Q: The target is phloem sap 13 kDa protein 1, from Mesangiospermae: MGQLFSSPAADEGNSPVVAIHSENAWNDHWKSHKDSSKLMVIDFSASWCGPCRFIEPAFKAMAAKYTDVVFVKIDVDELSEVAQQWQVQAMPTFVLVKGGSEVGRVVGAKKDELEKKIEQLRA

The starting minibinder is: VKIKESNLSKKERRKIRFKDLLKQSAKEFEEFIEDMKRDYGLTEEEAEEQKKIYYALVDKAAAKQ

Structure prediction before any mutation:
């Protein structure tokens, strides 16, 4: 099998952020992460949330910078039950998870606070 | 404490959660606007435009619920 040379289209494939669109996909991803020592950062967002769009480029840049951290995006209107399980009450909410447990949380489009927590917790 | 069993459909529960998320997210949005004024020099005119965009998107999303 030959190597593929091309990246995904620039508009969609520009970040290693994992977008989850179904409960089955979330459950599979969660099982994989629970046994990992890597930090996972979950971006709970919604299409109507302007601040979510504002911080999105920074979130993608962090995903490209911190390759030892798993970055996930969940739309709360698409996966309402998952958002409820994590007690998401406002958007955006970033939940930081390590070893199957929440180790931090940032509410609001606070990119400097989010990056500081990632730096502190990824080790 | 006895946990009340919900008689609401899945769709009705999603609608309630959507309304609750909007209420709390409006507080986060107002804080975001103030941060943008302070940290990025957002003008009052620009802030008003962002508010109009935000609430238009909220109205559109609410129509889909």
């Amino acid at each position: 099998m030959g190597q593929l040379f091309s990246s995904p289209a620039a508009d969609e494939g520009n970040s290693p952020v994992v977008a989850i669109h179904s409960e089955n996909a979330w459950n599979d991803h969660w099982k994989s992460h629970k046994d990992s020592s890597k930090l996972m950062v979950i971006d709970f967002s919604a299409s109507w949330c302007g601040p979510c769009r504002f911080i999105e480029p920074a979130f993608k840049a962090m995903a490209a910078k911190y390759t030892d951290v798993v970055f996930v995006k969940i739309d709360v209107d698409e996966l309402s039950e998952v958002a409820q399980q994590w007690q998401v009450q406002a958007m955006p909410t970033f939940v930081l998870v390590k070893g199957g447990s929440e180790v931090g949380r940032v509410v609001g489009a606070k990119k400097d606070e989010l990056e500081k927590k990632i730096e502190q917790l990824r080790a | 404490v006895k946990i009340k069993e919900s008689n609401l459909s899945k769709k009705e529960r999603r609608k309630i959660r959507f309304k609750d998320l909007l209420k709390q997210s409006a507080k986060e949005f107002e804080e975001f606007i103030e941060d943008m004024k302070r940290d990025y020099g957002l003008t009052e005119e620009e802030a008003e435009e962002q508010k109009k965009i935000y609430y238009a998107l909220v109205d559109k999303a609410a129509a889909k619920q």

A: Every structure and outcome here is a computer prediction, not a measurement.

Q: What does glutamate in place of the binder's Asp20 do?

A: Asp20, in the first helix, only grazes target Gln89. Computed binding goes up, making this the best design so far. Glu20 has no steady partner, so its contacts don't explain the gain, though binder Gln50 now hydrogen-bonds to target Arg53.

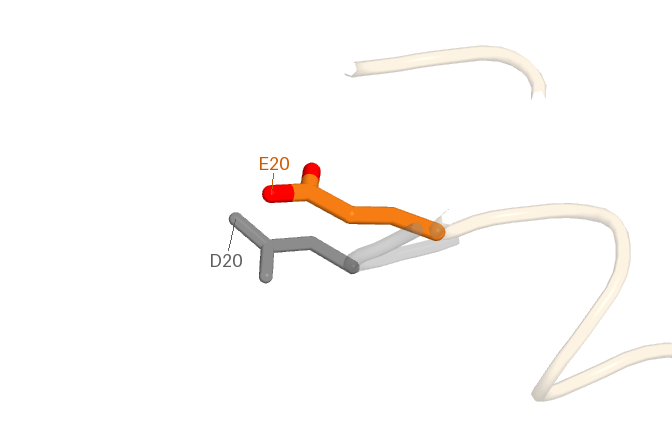
Glutamate (orange) in place of Asp20 (gray), with no target residues (blue in other close-ups) near enough to draw. In every panel, a dashed line is a polar contact in that particular model; only those that persist from model to model count as bonds in the text.

Q: Building on that, what about glutamate in place of both Gln24 and Gln50, glutamine in place of Ser25, and leucine in place of Met36?

A: Gln24 touches target Ala90, Ser25 target Trp48, Met36 target Leu4, Phe5 and Phe54, and Gln50 target Phe5 and Arg53. Computed binding goes up, and all four mutations carry forward. Glu24 meets target Gln89, Gln25 contacts target Trp48 and Met91, Leu36 keeps target Phe54, and Glu50 disengages. No single mutation can be credited.

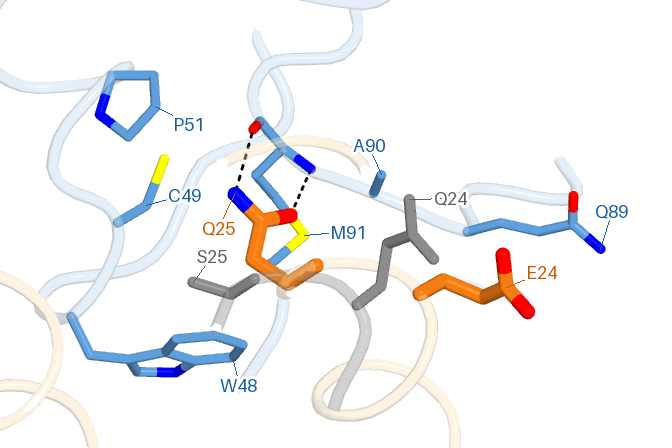
Glutamine in place of Ser25 and glutamate in place of Gln24, near target Trp48, Gln89 and Met91.

Q: And phenylalanine in place of Leu22?

A: Leu22 rests against target Trp48. With the ring, computed binding goes down, so leucine stays. Phenylalanine reaches the same tryptophan, but its bulk may shift the helix, since binder Phe29 loses target Pro51.

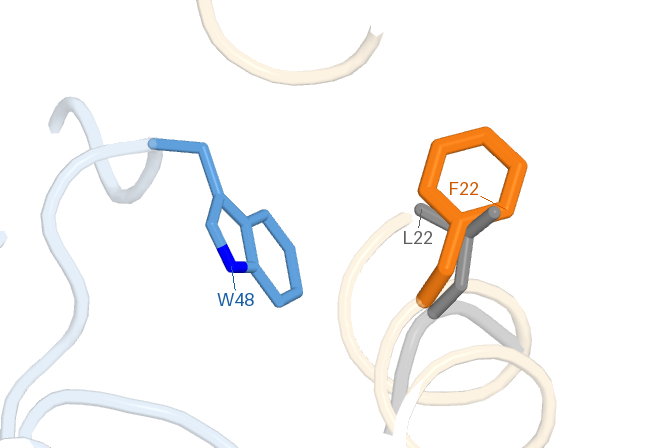
Phenylalanine in place of Leu22, beside target Trp48.

Q: Leucine in place of Glu20, with phenylalanine in place of Leu21?

A: Glu20 has no steady partner, while Leu21 nestles among target Trp48, Val76 and Gln89. Computed binding goes down sharply, with no reliable placement of the binder. The ring may crowd that site.

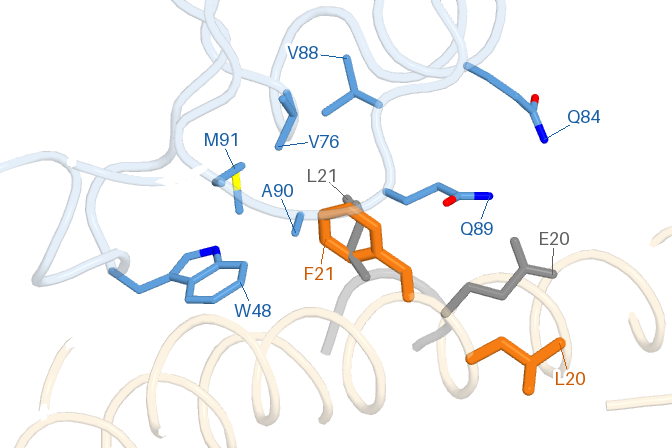
Phenylalanine in place of Leu21 and leucine in place of Glu20, near target Trp48, Val76 and Gln89.

Q: How about tryptophan in place of Arg17, serine in place of Gln25, and phenylalanine in place of Ala61?

A: Arg17 contacts target Ser80 and Gln84, Gln25 target Trp48 and Met91, and Ala61, in the second helix, target Trp48. Computed binding goes up, giving a new best design so far. Trp17 adds target Ala83 and a hydrogen bond to target Val88's backbone, Ser25 keeps one to target Met91's backbone, and Phe61 adds target Asp77. Tryptophan's broad, hydrogen-bonding ring plausibly helps, though its effect isn't isolated.

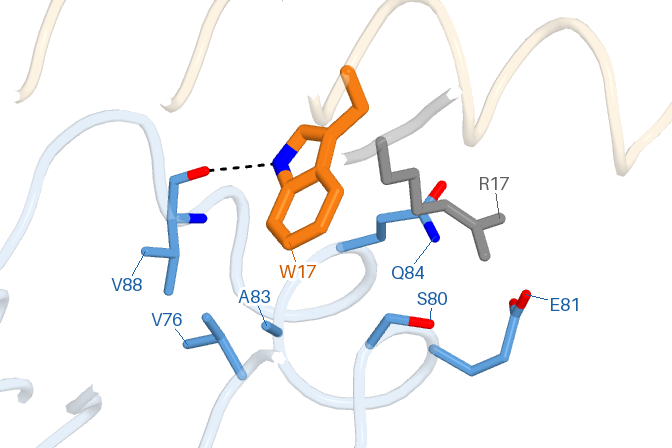
Tryptophan in place of Arg17, near target Ser80, Ala83, Gln84 and Val88.

Q: Arginine in place of Glu20, aspartate in place of Ser25, and alanine in place of Phe61?

A: Glu20 brushes target Gln89, Ser25 lies against target Trp48 and Met91, and Phe61 spans target Trp48 and Asp77. Computed binding goes far down. Arg20 has no steady partner and Ala61 keeps only the tryptophan. Asp25 retains the backbone hydrogen bond, but burying its charge is probably costly.

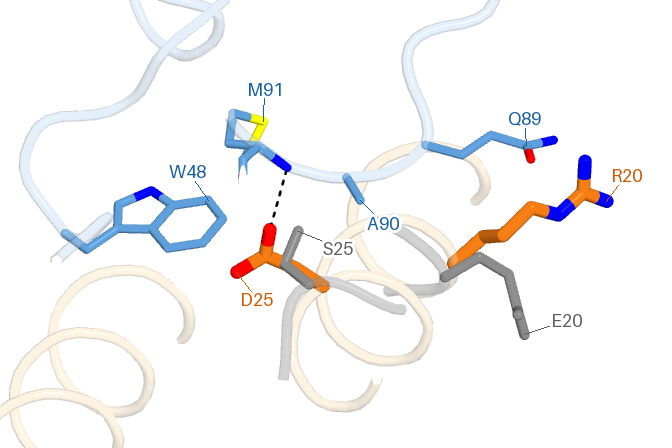
Aspartate in place of Ser25 and arginine in place of Glu20, near target Trp48, Gln89 and Met91.

Q: What about aspartate in place of both Ser25 and Glu28?

A: Ser25 bonds to target Met91, and Glu28 leans on target Val107. Computed binding goes down steeply, leaving the complex's arrangement uncertain. Charge at position 25 is again a suspect.

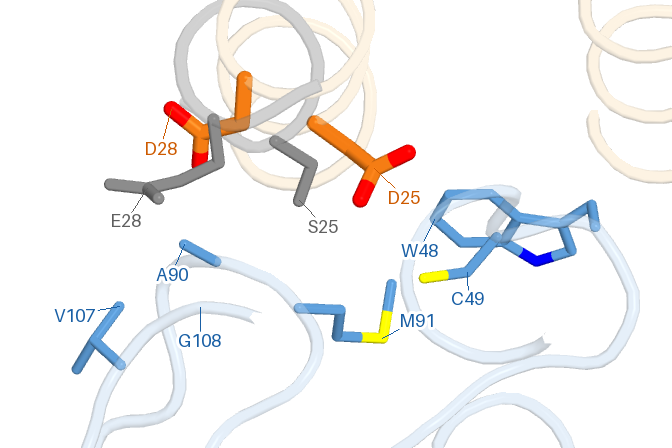
Aspartate in place of Ser25 and Glu28, near target Trp48, Met91 and Val107.

Q: Leucine in place of Phe18, phenylalanine in place of Leu21, aspartate in place of Glu28, and tryptophan in place of Tyr40?

A: Phe18 grazes target Asp77, Leu21 touches target Trp48 and Val88 through Met91, Glu28 target Val107, and Tyr40 target Phe54 and Lys111. This candidate's computed binding goes down. Leu18 sits free, Phe21 loses target Trp48 and Ala90, Asp28 shifts to that alanine, and Trp40 lacks tyrosine's hydrogen bond to the lysine. Any of these could contribute.

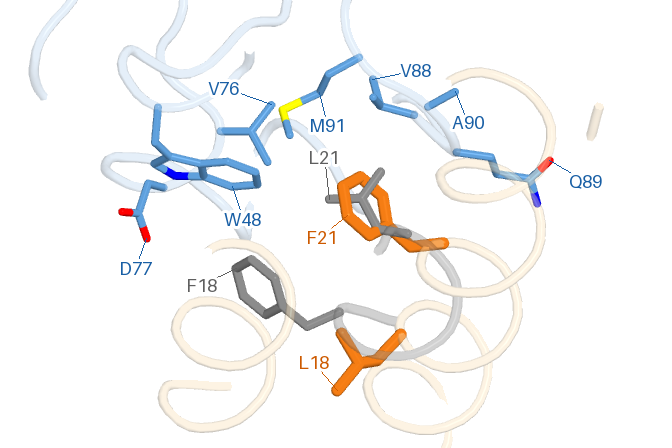
Phenylalanine in place of Leu21 and leucine in place of Phe18, near target Trp48, Asp77 and Val88.

Q: Tyrosine in place of Trp17, aspartate in place of Leu42, glutamine in place of Glu46, and tryptophan in place of Leu57?

A: Trp17 bonds to target Val88, Leu42 touches target Leu4, Glu46 has no steady partner, and Leu57 meets target Trp48. Computed binding holds about level, and nothing carries forward. Asp42 and Gln46 sit free, while Tyr17 keeps the backbone bond and Trp57 the tryptophan contact, suggesting workable substitutes.

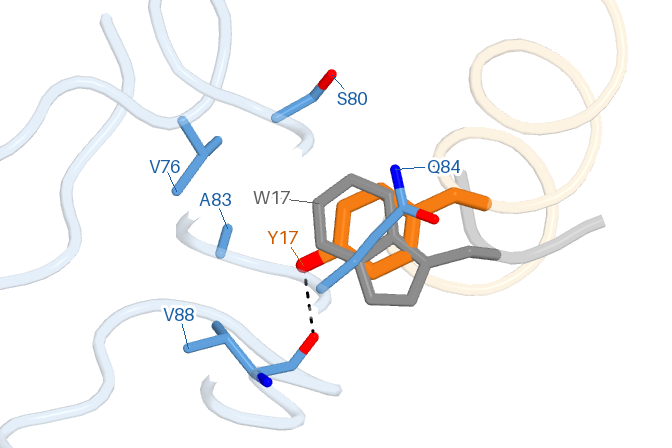
Tyrosine in place of Trp17, near target Ala83, Gln84 and Val88.

Q: Aspartate in place of Glu24, arginine in place of Glu28, and leucine in place of Ile33?

A: The originals touch target Ala90, Val107 and Phe5, respectively. Computed binding goes down heavily, and the new contacts can't be trusted. Shorter reach at 24 or reversed charge at 28 might be responsible.

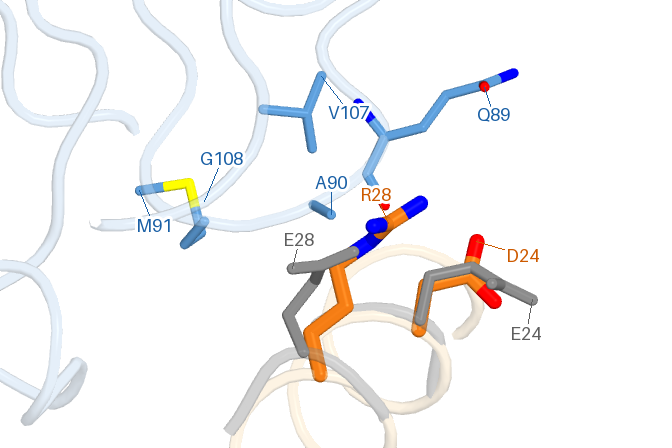
Arginine in place of Glu28 and aspartate in place of Glu24, near target Ala90 and Val107.

Q: What does valine in place of Ser25 do alone?

A: Serine is tucked against target Trp48 and Met91. Computed binding goes far down, with no dependable docking. Branched valine probably fits poorly, and it lacks a hydroxyl for bonding to the target's backbone.

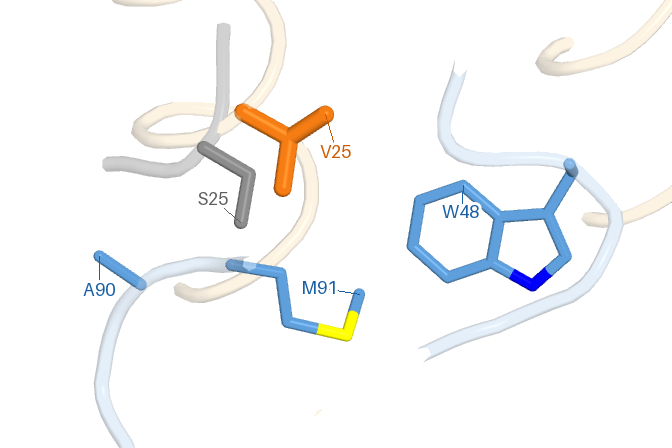
Valine in place of Ser25, near target Trp48, Ala90 and Met91.

Q: And isoleucine in place of Phe32?

A: Phe32 sits among target Phe5, Pro51, Phe54 and Ala109. Without it, computed binding goes down sharply and the binder's position is uncertain. Being hydrophobic seems insufficient here: the patch likely needs the flat ring's reach.

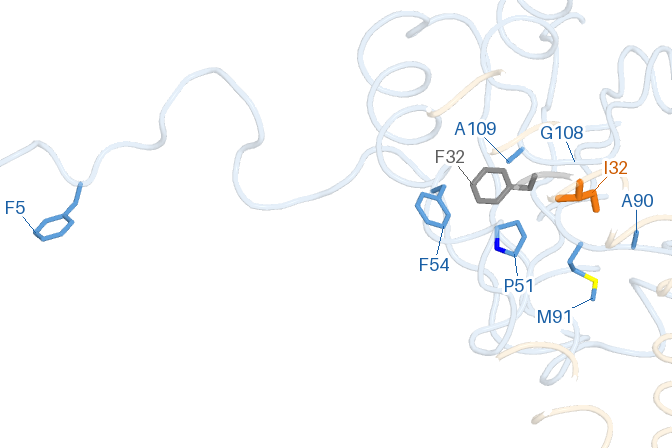
Isoleucine in place of Phe32, near target Phe5, Pro51, Phe54 and Ala109.

Q: Asparagine in place of Glu20, with alanine in place of Phe61?

A: Glu20 skims target Gln89, and Phe61 covers target Trp48 and Asp77. Computed binding goes up, so this becomes the best design so far. Asn20 still skims the glutamine, Ala61 keeps the tryptophan, and binder Tyr54 gains target Pro51. The second helix may settle better, though either mutation could be responsible.

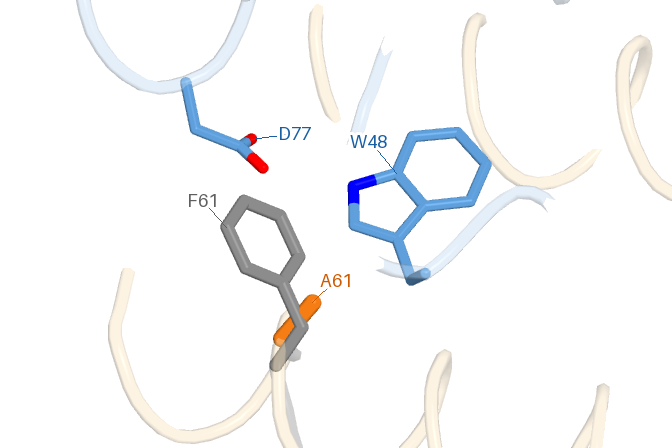
Alanine in place of Phe61, near target Trp48 and Asp77.

Q: Glutamine in place of Arg14, with phenylalanine in place of Ala61?

A: Arg14 lies along target Ser80 and Gln84, and Ala61 touches target Trp48. Here computed binding goes down, although Gln14 hydrogen-bonds to that serine and Phe61 regains target Asp77. Lost arginine packing or restored bulk may outweigh those contacts.

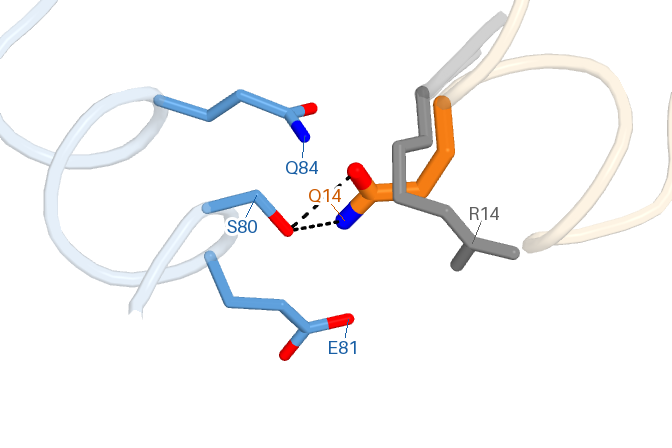
Glutamine in place of Arg14, near target Ser80, Glu81 and Gln84.

Q: Arginine in place of Lys10, valine in place of Phe29, and serine in place of Ala61?

A: The originals meet target Glu81, Pro51 and Trp48, respectively. Computed binding goes down a long way, despite Arg10's salt bridge to that glutamate. Val29 keeps the proline, but binder Tyr54 loses it and Ser61 disengages, so thinner hydrophobic packing is a likely cause.

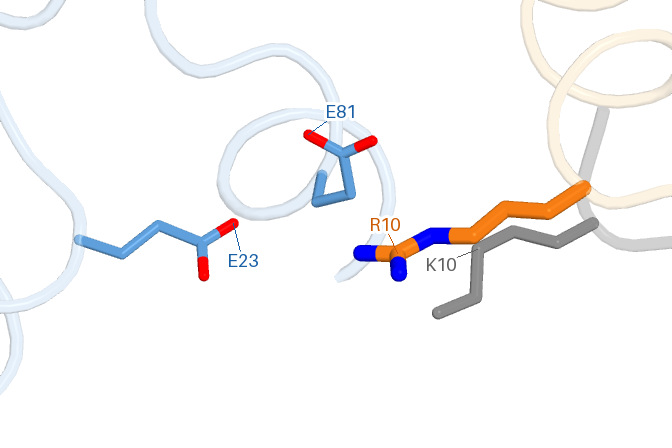
Arginine in place of Lys10, near target Glu23 and Glu81.

Q: Alanine in place of Ser6, with threonine in place of Ser9?

A: Both serines occupy a loop without steady target contacts. Computed binding is essentially unchanged, and the serines stay. The replacements find no partners either, which probably explains it.

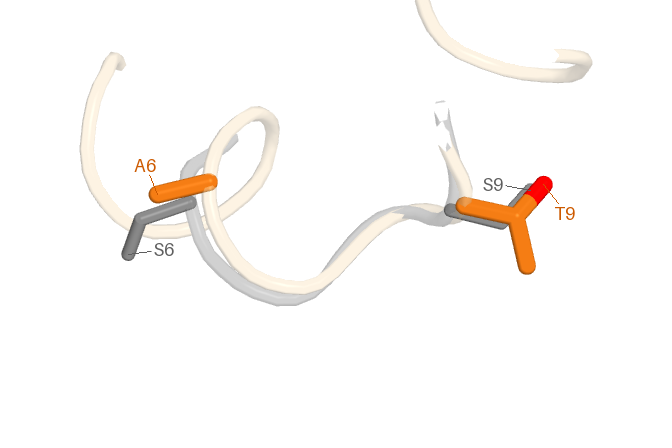
Alanine in place of Ser6 and threonine in place of Ser9, with no target residue nearby.

Q: Leucine in place of Phe18, with arginine in place of Glu28?

A: Phe18 brushes target Trp48 and Asp77, while Glu28 rests on target Val107. For this pair, computed binding goes down. Leu18 grazes only the aspartate. Arg28 keeps the valine but approaches target Lys110, suggesting repulsion between positive charges.

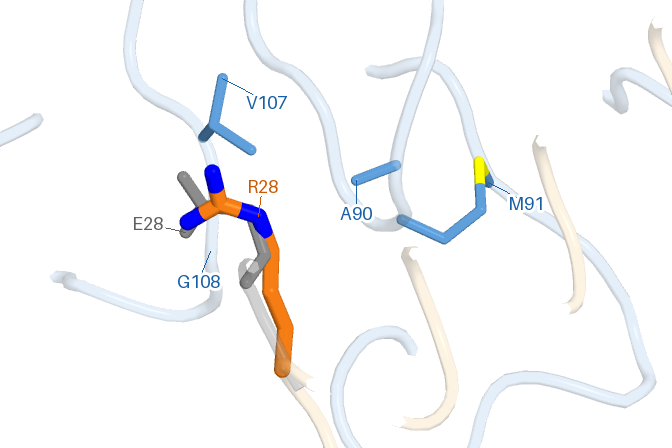
Arginine in place of Glu28, near target Ala90 and Val107.

Q: Threonine in place of Arg14, with phenylalanine in place of Ser25?

A: Arg14 contacts target Ser80 and Gln84, and Ser25 target Trp48 and Met91. Computed binding goes down drastically, with no credible bound arrangement. A ring probably can't fit serine's niche, though threonine may also contribute.

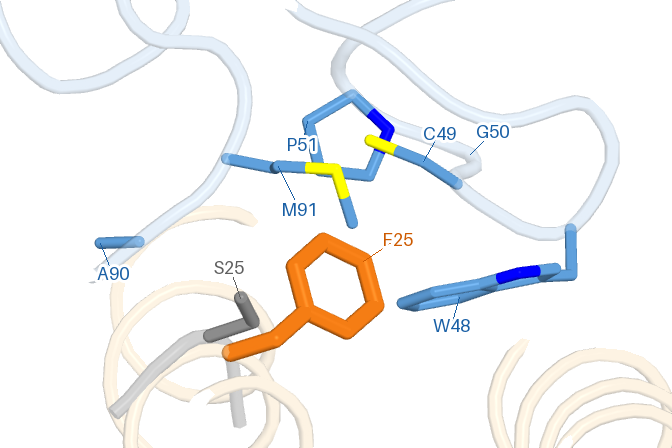
Phenylalanine in place of Ser25, near target Trp48, Pro51 and Met91.

Q: Which candidate is best overall?

A: The one that introduces Asn20 and restores Ala61: VKIKESNLSKKERRKIWFKNLLKESAKEFEEFIEDLKRDYGLTEEEAEEEKKIYYALVDKAAAKQ

It differs from the start at Trp17, Asn20, Glu24, Leu36 and Glu50. Its computed binding is far higher, and its interface is confidently predicted.

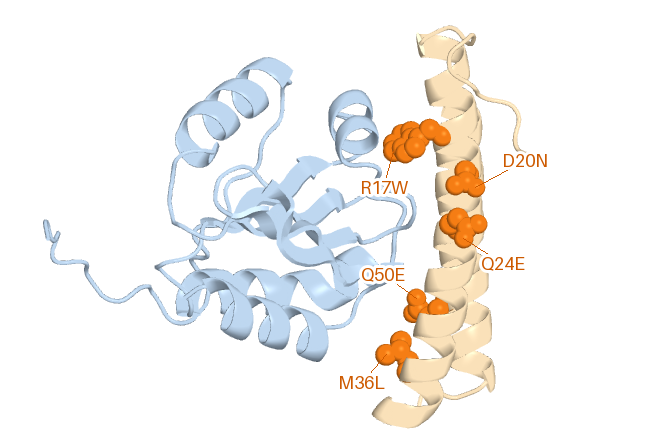
The final complex, with the target pale blue, the binder pale orange and side chains differing from the start as orange spheres.

Q: What does this target want from a binder?

A: The predictions favor hydrophobic cover for target Trp48, from binder Leu21, Leu22, Tyr54, Leu57 and Ala61, and for target Pro51 and Phe54, from binder Phe29, Phe32, Leu36 and Tyr40. Single mutations argue most strongly for a ring at binder position 32 and an uncharged hydrogen-bonding residue, serine or glutamine, at 25. Combined mutations suggest tryptophan or tyrosine at 17, reaching target Val88's backbone, with arginine at 14 and glutamate at 28.

They disfavor valine at 25, isoleucine at 32 and phenylalanine at 22. Less certainly, they also count against aspartate or phenylalanine at 25, phenylalanine at 21, valine at 29, and arginine or aspartate at 28.